# Side-chain chemistry at an antibody interface with an FeS cluster biogenesis protein

An acidic surface interspersed with nonpolar side chains and exposed backbone poses a chemical problem: a binder must cover the hydrophobic patches while compensating the polar groups it strips of water. The target here, an FeS cluster biogenesis domain-containing protein from a SAR202 cluster bacterium, presents such a site.

Target sequence: MLFKVTNEALAALHHGRVDEGHPEDQVMRVIWDEDDLAFELDFPDMMDMVYKWEGVPVLLVDPEMNRDFGDMTLDVTAQDGTFNFFMTEDESDDEA

Starting antibody Fv: VH: EVQLVESGGGLVKPGGSLKLSCTASGFTFEYFAMSWVRQTPEKRLEWVAFIDVDPDNKYYPDTVKGRFTISRDNAENTLYLQMSSLKSEDTAIYYCARETGIAFEYWGLGTTLTVSS VL: DIQMTQSPSSLSASLGGRVTITCKASQDVANWLAWYQHKPGKGPRLLIHYASNLQPGIPSRFSGSGSGRDYSFSISNLEPEDVATYYCLQMKSLTSFGAGTKLELK

Structure prediction before any mutation:
Amino acid sequence: MLFKVTNEALAALHHGRVDEGHPEDQVMRVIWDEDDLAFELDFPDMMDMVYKWEGVPVLLVDPEMNRDFGDMTLDVTAQDGTFNFFMTEDESDDEA
Amino acid sequence: EVQLVESGGGLVKPGGSLKLSCTASGFTFEYFAMSWVRQTPEKRLEWVAFIDVDPDNKYYPDTVKGRFTISRDNAENTLYLQMSSLKSEDTAIYYCARETGIAFEYWGLGTTLTVSS
Amino acid sequence: DIQMTQSPSSLSASLGGRVTITCKASQDVANWLAWYQHKPGKGPRLLIHYASNLQPGIPSRFSGSGSGRDYSFSISNLEPEDVATYYCLQMKSLTSFGAGTKLELK
Repeated sequence: MLFKVTNEALAALHHGRVDEGHPEDQVMRVIWDEDDLAFELDFPDMMDMVYKWEGVPVLLVDPEMNRDFGDMTLDVTAQDGTFNFFMTEDESDDEA
Repeated sequence: EVQLVESGGGLVKPGGSLKLSCTASGFTFEYFAMSWVRQTPEKRLEWVAFIDVDPDNKYYPDTVKGRFTISRDNAENTLYLQMSSLKSEDTAIYYCARETGIAFEYWGLGTTLTVSS
Repeated sequence: DIQMTQSPSSLSASLGGRVTITCKASQDVANWLAWYQHKPGKGPRLLIHYASNLQPGIPSRFSGSGSGRDYSFSISNLEPEDVATYYCLQMKSLTSFGAGTKLELK
């Protein structure tokens, strides 16, 4: 199974990157911090999945995240200029 | 062992169309972004198309945008490049490449497209 | 679009010698840069990723360095199998290659 990211989430990550002036040699990595979704700036590795927005890297997903949450999708909602990221479970064929 | 095998090259007249294929084996194809890269007769390497693990996420340089379409069939482990409105400057060896976003790790041996009247 | 200016376009060096190839980007590529070896009849071979990280199985006589817009690639203790064309590649924004450097032995 493969961890997925909506286009809205990619666009929001790109917006935050530009707006906050993140170091260009680093990219946000999604992690599961014990009981919550979190992001940390990190250097890319050859083992990372690198998600892009308009050809620019915006998210790193390591093999552990992909293995543990491969049936999930990262999505976002916007609230007055604040982005709230969350994960949803991928749809099942059982919903006939 | 990772293998990428391109096919579908040939001789085409200017304005014509051709579809390239790349069959992948030795890895979980749907987990990797893929690209097409070409080597011109002048021995320049040019990236020409990118497709992400989400197949709807695609990018092209301006030189081919609107004429080339990359696609993938994850069930058949196959990458495609549909080329139309071909020009003589599209003559090249076309490589299929697996990427990680940092680099192209693995390449095929290429398939040759010649656009000539 | 990020343009990569690679120098020199060709060079000739002696066995056991050392060569250096440079790439200058039109914009800061922030270490999103790789180096490739290409021999006729084969696909390009990745040597170095992320400016300075040597790929598994590549001899330590290959090295990369640099930052920002300016990157260097060196081969020490040149061997006959090093005859090839070498390319840099940026992947910070889309993807573009340097024009290549053809290495020959004297």

Binder residues are marked HC (heavy chain) or LC (light chain) and numbered sequentially along each chain; unmarked residues belong to the target. All structures and outcomes are computed predictions, and binding has not been measured. Each variant is made from, and compared with, the current lead, initially the starting Fv.

## 1. HC position 59

The first variant has arginine in place of HC Tyr59, which packs against Glu54 and Gly55 and hydrogen-bonds to the Glu54 backbone. The mutation is predicted to be strongly deleterious. No reliable pose emerges to explain why, but a nearby acid evidently does not guarantee that a cation fits.

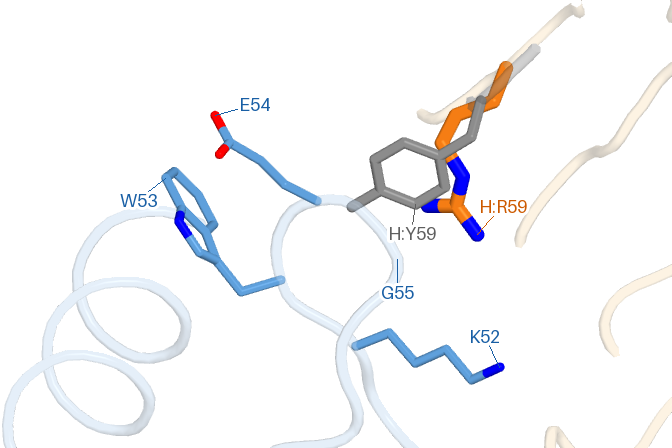
Arginine in place of HC Tyr59 near Glu54 and Gly55, with the old side chain gray, the new one orange and target residues blue. Throughout, dashed lines are the polar contacts of just the one model drawn; the text follows the consensus of the predictions, so the two can differ.

## 2. HC positions 50 and 52

Aspartate in place of HC Phe50, which lacks a steady contact, accompanies glutamate in place of HC Asp52, which grazes Tyr51 and Lys52. The pair is predicted to be neutral and is not retained. Both new residues brush Lys52, and HC Glu52 also Val50, probably too lightly to matter.

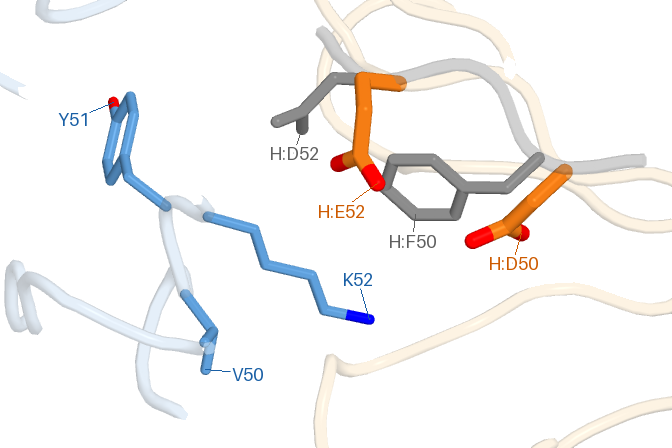
Aspartate and glutamate in place of HC Phe50 and HC Asp52, with Val50, Tyr51 and Lys52.

## 3. HC positions 53 and 57

HC Val53 rests against Leu2 and Tyr51, while HC Asn57 skims Leu10 and Lys52. Threonine and aspartate in their respective places are predicted to be deleterious. HC Thr53 keeps only Leu2, and HC Asp57 just reaches Asn7. Reduced hydrophobic packing may contribute, although neither mutation is tested alone.

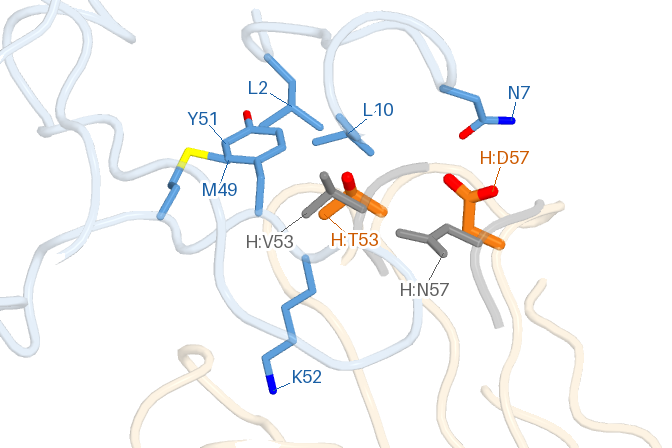
Threonine and aspartate in place of HC Val53 and HC Asn57, with Leu2, Asn7 and Tyr51.

## 4. HC positions 54 and 59

This variant puts asparagine in place of HC Asp54, which has no steady partner, and aspartate in place of HC Tyr59, which contacts Glu54 and Gly55. It is predicted to be beneficial and becomes the current lead. HC Asn54 hydrogen-bonds to Asn7 and HC Asp59 to the Gly55 backbone; either bond could underlie the gain.

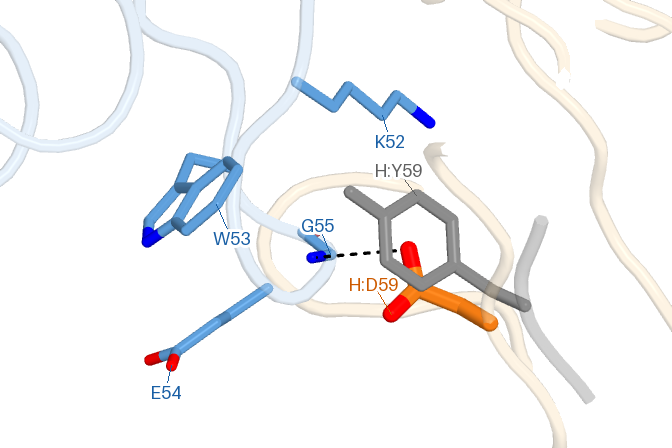
Aspartate in place of HC Tyr59, with Glu54 and Gly55.

## 5. LC position 92

Leucine stands in place of LC Lys92, which packs against Glu24 and forms a salt bridge with it. The predicted effect is neutral, so lysine stays. Leucine preserves the packing. Elsewhere, Lys52 exchanges its salt bridge with HC Glu99 for a bond to the HC Gly101 backbone, and LC Asp28 no longer crowds Glu24. These changes may offset one another.

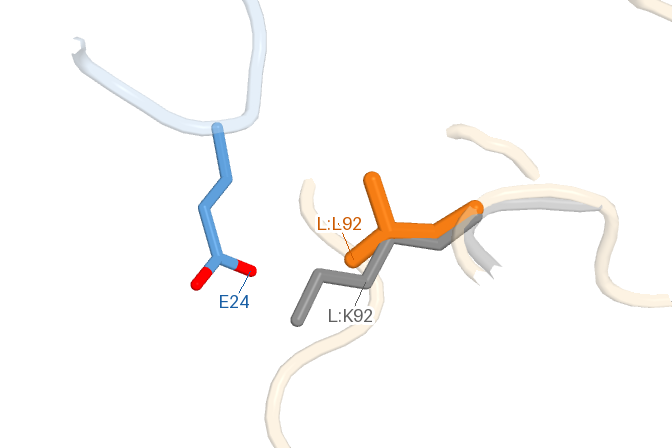
Leucine in place of LC Lys92, beside Glu24.

## 6. HC position 99 and LC position 91

Glutamine in place of HC Glu99, the salt-bridge partner of Lys52, is paired with lysine in place of LC Met91, which grazes Lys52 and Pro57. The combination is predicted to be strongly deleterious and yields no dependable pose. Removing a counterion while adding positive charge near Lys52 is a plausible cause.

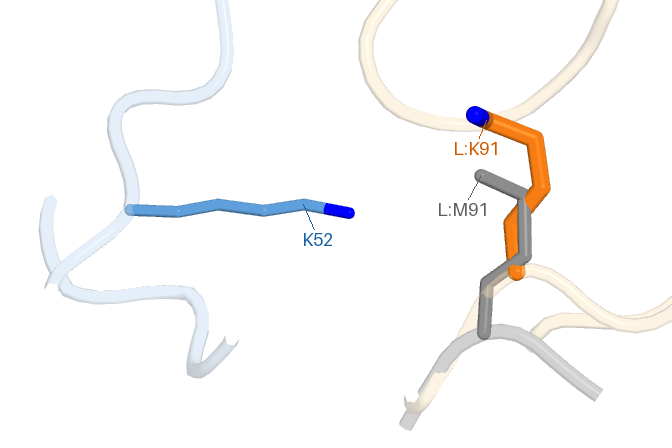
Lysine in place of LC Met91, beside Lys52.

## 7. HC positions 52 and 100 and LC position 50

Valine goes in place of HC Asp52, isoleucine in place of HC Thr100 and lysine in place of LC Tyr50. The first two original residues make only glancing contacts, whereas the tyrosine lies against Pro44 and bonds to the Asp25 backbone. The predicted result is strongly deleterious. HC Val52 has no steady partner, HC Ile100 meets Met46, LC Lys50 bonds to the Pro44 backbone, and HC Ile102 leaves Asp45. Losing the aromatic ring may be part of the cost.

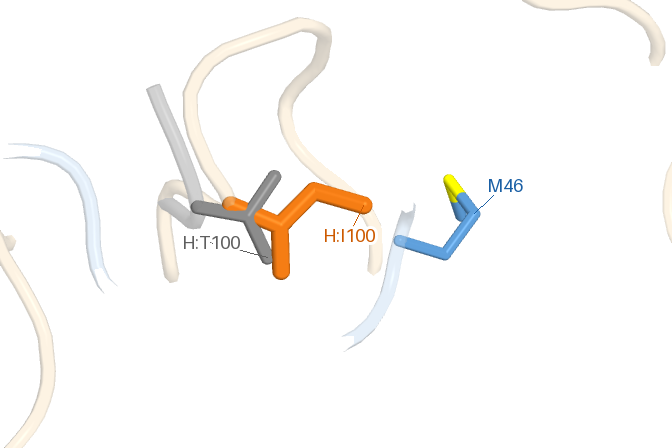
Isoleucine in place of HC Thr100, beside Met46.

## 8. HC position 31

HC Tyr31 covers Met1 and Leu2 and hydrogen-bonds to the Met1 backbone. Aspartate in its place is predicted to be deleterious. Only the Leu2 contact survives, suggesting that a short acid covers this nonpolar patch poorly.

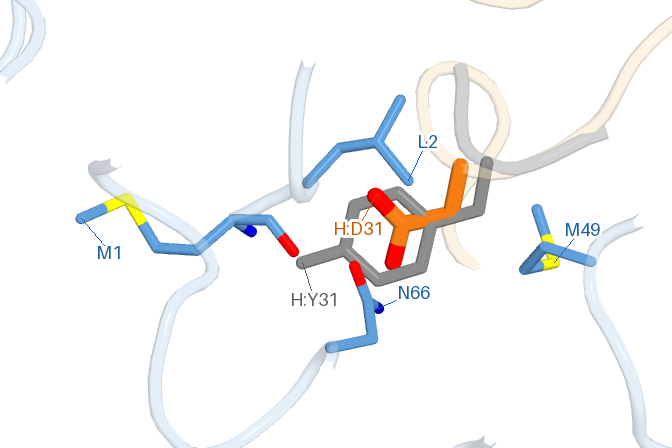
Aspartate in place of HC Tyr31, with Met1 and Leu2.

## 9. HC positions 52 and 57

Proline in place of HC Asp52, which skims Tyr51 and Lys52, comes with lysine in place of HC Asn57, now bonded to the Lys52 backbone. Together they are predicted to be strongly deleterious. Neither new residue holds a contact. Although other residues gain contacts with Val50 and Lys52, HC Val53 loses Tyr51, HC Glu99 its salt bridge and LC Leu94 its backbone bond to Gly55, suggesting a shifted interface.

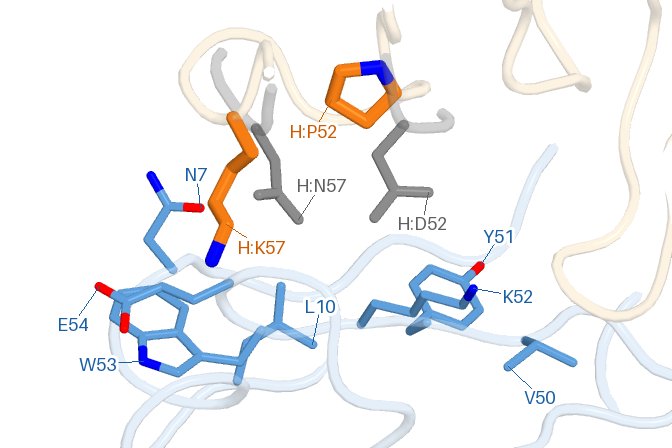
Proline and lysine in place of HC Asp52 and HC Asn57, with Tyr51, Lys52 and Trp53.

## 10. HC position 57

Here the sole mutation is tyrosine in place of HC Asn57, the partner of the Lys52 backbone. It is predicted to be strongly deleterious. Tyrosine bonds to the Glu54 backbone instead, and the HC Glu99 salt bridge disappears. The ring probably cannot reproduce the geometry of the compact amide.

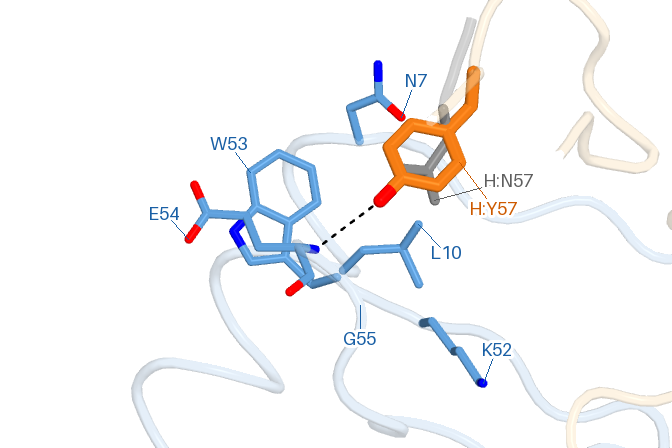
Tyrosine in place of HC Asn57, with Lys52, Trp53 and Glu54.

## 11. LC position 28

LC Asp28 sits near the like charge of Glu24. Lysine in its place is predicted to be neutral and is not adopted. It scarcely reaches Glu24, and the original repulsion presumably costs little.

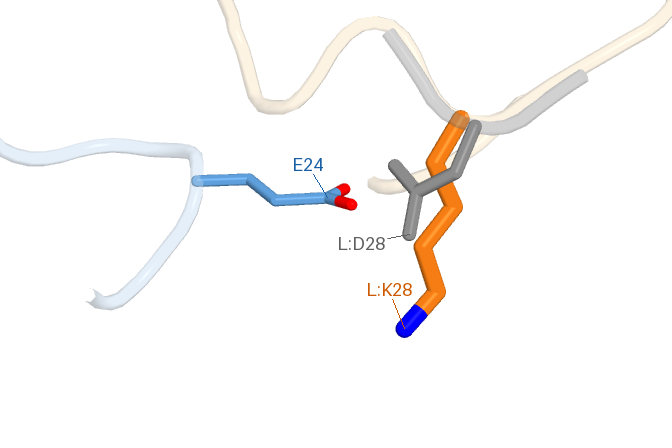
Lysine in place of LC Asp28, beside Glu24.

## 12. HC position 100

In the third HC binding loop, methionine goes in place of HC Thr100, which grazes Met46, Asp48 and Val50. Predicted to be beneficial, this variant becomes the current lead. The longer, flexible side chain packs against Met46, Met47 and Asp48 and appears to reseat the loop: HC Gly101 gains a backbone bond with Asp48 and HC Ala103 meets Met46, while HC Ile102 releases Asp45 and Met46.

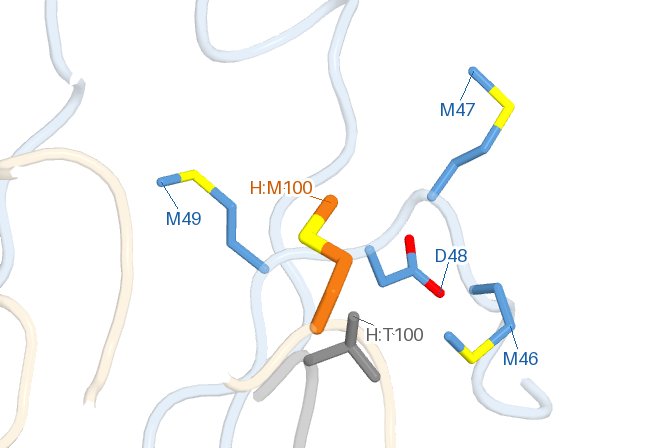
Methionine in place of HC Thr100, with Met46, Met47 and Asp48.

## 13. HC position 102

Glycine in place of HC Ile102 removes a side chain that rests on Pro44. The change is predicted to be neutral, leaving the current lead unaltered. Glycine brushes Val50 and Lys52, while HC Met100 and HC Ala103 lose Met46. The isoleucine packing seems dispensable.

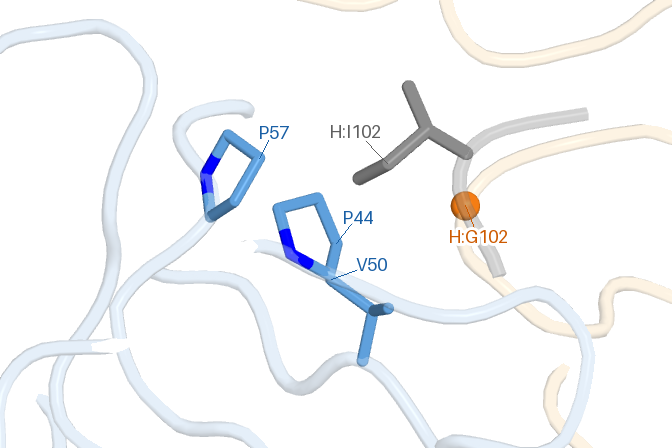
Glycine in place of HC Ile102, with Pro44, Val50 and Pro57.

## 14. LC position 92

Leucine in place of LC Lys92, still salt-bridged to Glu24, is now tested with HC Met100 present. In this background it is predicted to be strongly deleterious. Leucine only skims Glu24, Gly55, Val56 and Pro57, and LC Tyr50 loses its bond to Asp25. Comparison with variant 5 suggests that leucine is tolerated only where it keeps its packing and neighbouring contacts compensate.

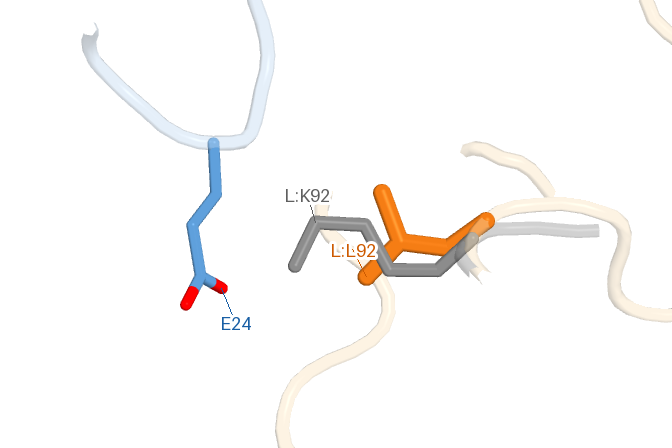
Leucine in place of LC Lys92, with Glu24.

## 15. HC positions 59 and 101

Tyrosine returns in place of HC Asp59, which contacts Glu54 and Gly55, alongside arginine in place of HC Gly101, whose backbone bonds to that of Asp48. The variant is predicted to be strongly deleterious, with no trustworthy pose. Arginine may crowd the loop, but its effect cannot be separated from the reversion.

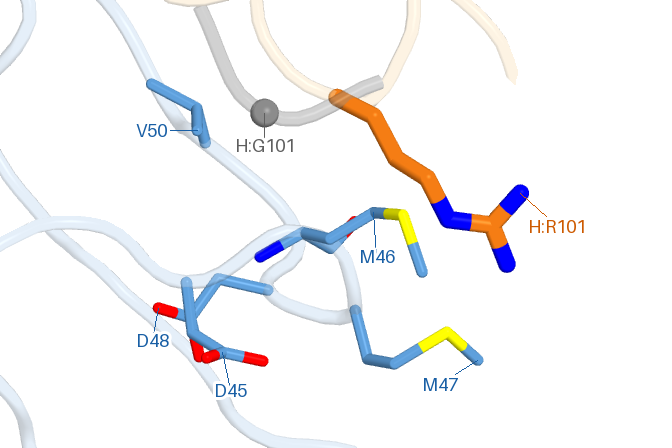
Arginine in place of HC Gly101, with Met46, Asp48 and Val50.

## 16. HC positions 100 and 102 and LC position 91

This variant has threonine in place of HC Met100, glycine in place of HC Ile102 and tryptophan in place of LC Met91. The old residues respectively cover Met46 to Asp48, rest on Pro44, and graze Lys52 and Pro57. The set is predicted to be beneficial and becomes the current lead. HC Thr100 packs against Met46, the HC Gly102 backbone bonds to Lys52, and LC Trp91 lies against Pro44 and Pro57. Aromatic faces suit proline rings, and glycine may make room for the indole, though no single mutation can be credited.

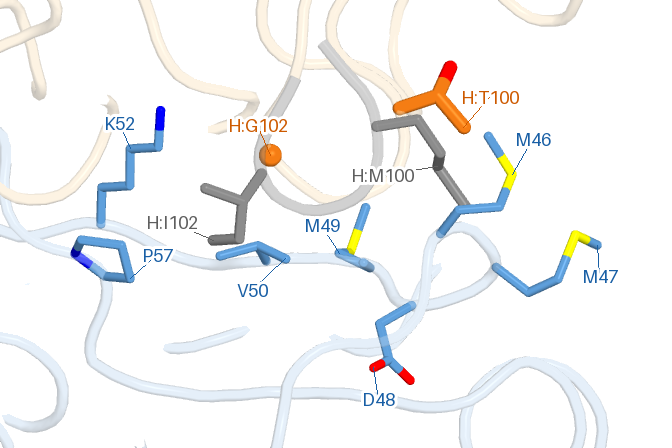
Threonine and glycine in place of HC Met100 and HC Ile102, with Met46, Lys52 and Pro57.

## 17. HC position 31 and LC position 50

Phenylalanine goes in place of HC Tyr31, which bonds to the Met1 backbone, and arginine in place of LC Tyr50, which bonds to the Asp25 backbone and covers Phe43 and Pro44. The pair is predicted to be deleterious. Phenylalanine retains the packing without the bond, while arginine keeps Phe43 and bonds to the Pro44 backbone. HC Gly102 also loses its bond to Lys52. Either tyrosine's hydrogen bond may matter.

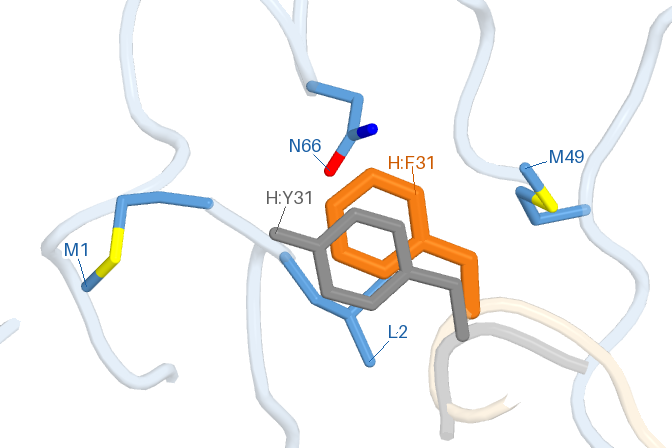
Phenylalanine in place of HC Tyr31, with Met1 and Leu2.

## 18. HC positions 31, 57 and 105

Arginine in place of HC Tyr31, on Met1 and Leu2, joins serine in place of HC Asn57, on Lys52 and Trp53, and leucine in place of HC Glu105, which brushes Met46. The predicted outcome is strongly deleterious. Arginine keeps the packing but not the Met1 bond, serine holds no contact, and HC Gly102 loses its bond to Lys52. New leucine packing against Met46 apparently cannot compensate.

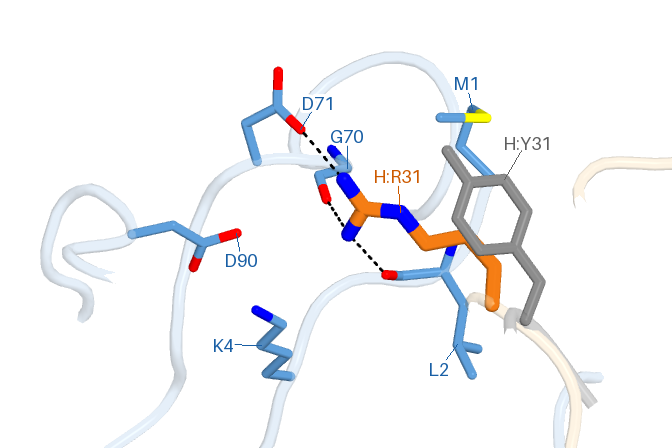
Arginine in place of HC Tyr31, with Met1, Leu2 and Lys4.

## What the predictions favor

Variant 16 is the best design overall, predicted to improve greatly on the start. It carries HC Asn54, HC Asp59, HC Gly102 and LC Trp91.

Final sequence: VH: EVQLVESGGGLVKPGGSLKLSCTASGFTFEYFAMSWVRQTPEKRLEWVAFIDVNPDNKDYPDTVKGRFTISRDNAENTLYLQMSSLKSEDTAIYYCARETGGAFEYWGLGTTLTVSS VL: DIQMTQSPSSLSASLGGRVTITCKASQDVANWLAWYQHKPGKGPRLLIHYASNLQPGIPSRFSGSGSGRDYSFSISNLEPEDVATYYCLQWKSLTSFGAGTKLELK

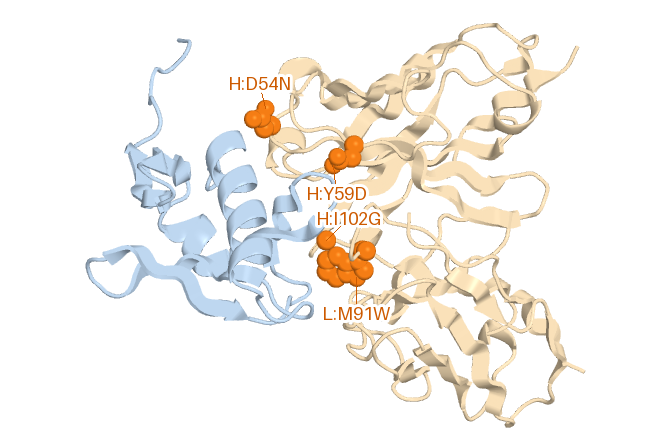
The final complex, with the target pale blue, the binder pale orange and side chains that differ from the start as orange spheres.

On the nonpolar patches, the predictions favor aromatic or hydrophobic cover: HC Tyr31 over Met1 and Leu2, HC Val53 against Leu2 and Tyr51, and LC Trp32, LC Tyr50 and LC Trp91 around Pro44. Polar groups are best met by compact partners, with HC Asn54 at Asn7, HC Asn57 at the Lys52 backbone and HC Asp59 at the Gly55 backbone. HC Gly101, HC Gly102 and LC Leu94 add bonds through their own backbones, while HC position 100 accepts methionine or threonine, depending on its neighbours.

Charge is favored in specific pairs, HC Glu99 with Lys52 and LC Lys92 with Glu24. Despite the target's acidity, no variant that introduces lysine or arginine is predicted to be beneficial. The predictions thus argue against adding positive charge indiscriminately, replacing HC Asn57, or giving up the tyrosines at HC position 31 and LC position 50, which combine packing with a hydrogen bond to the target's backbone.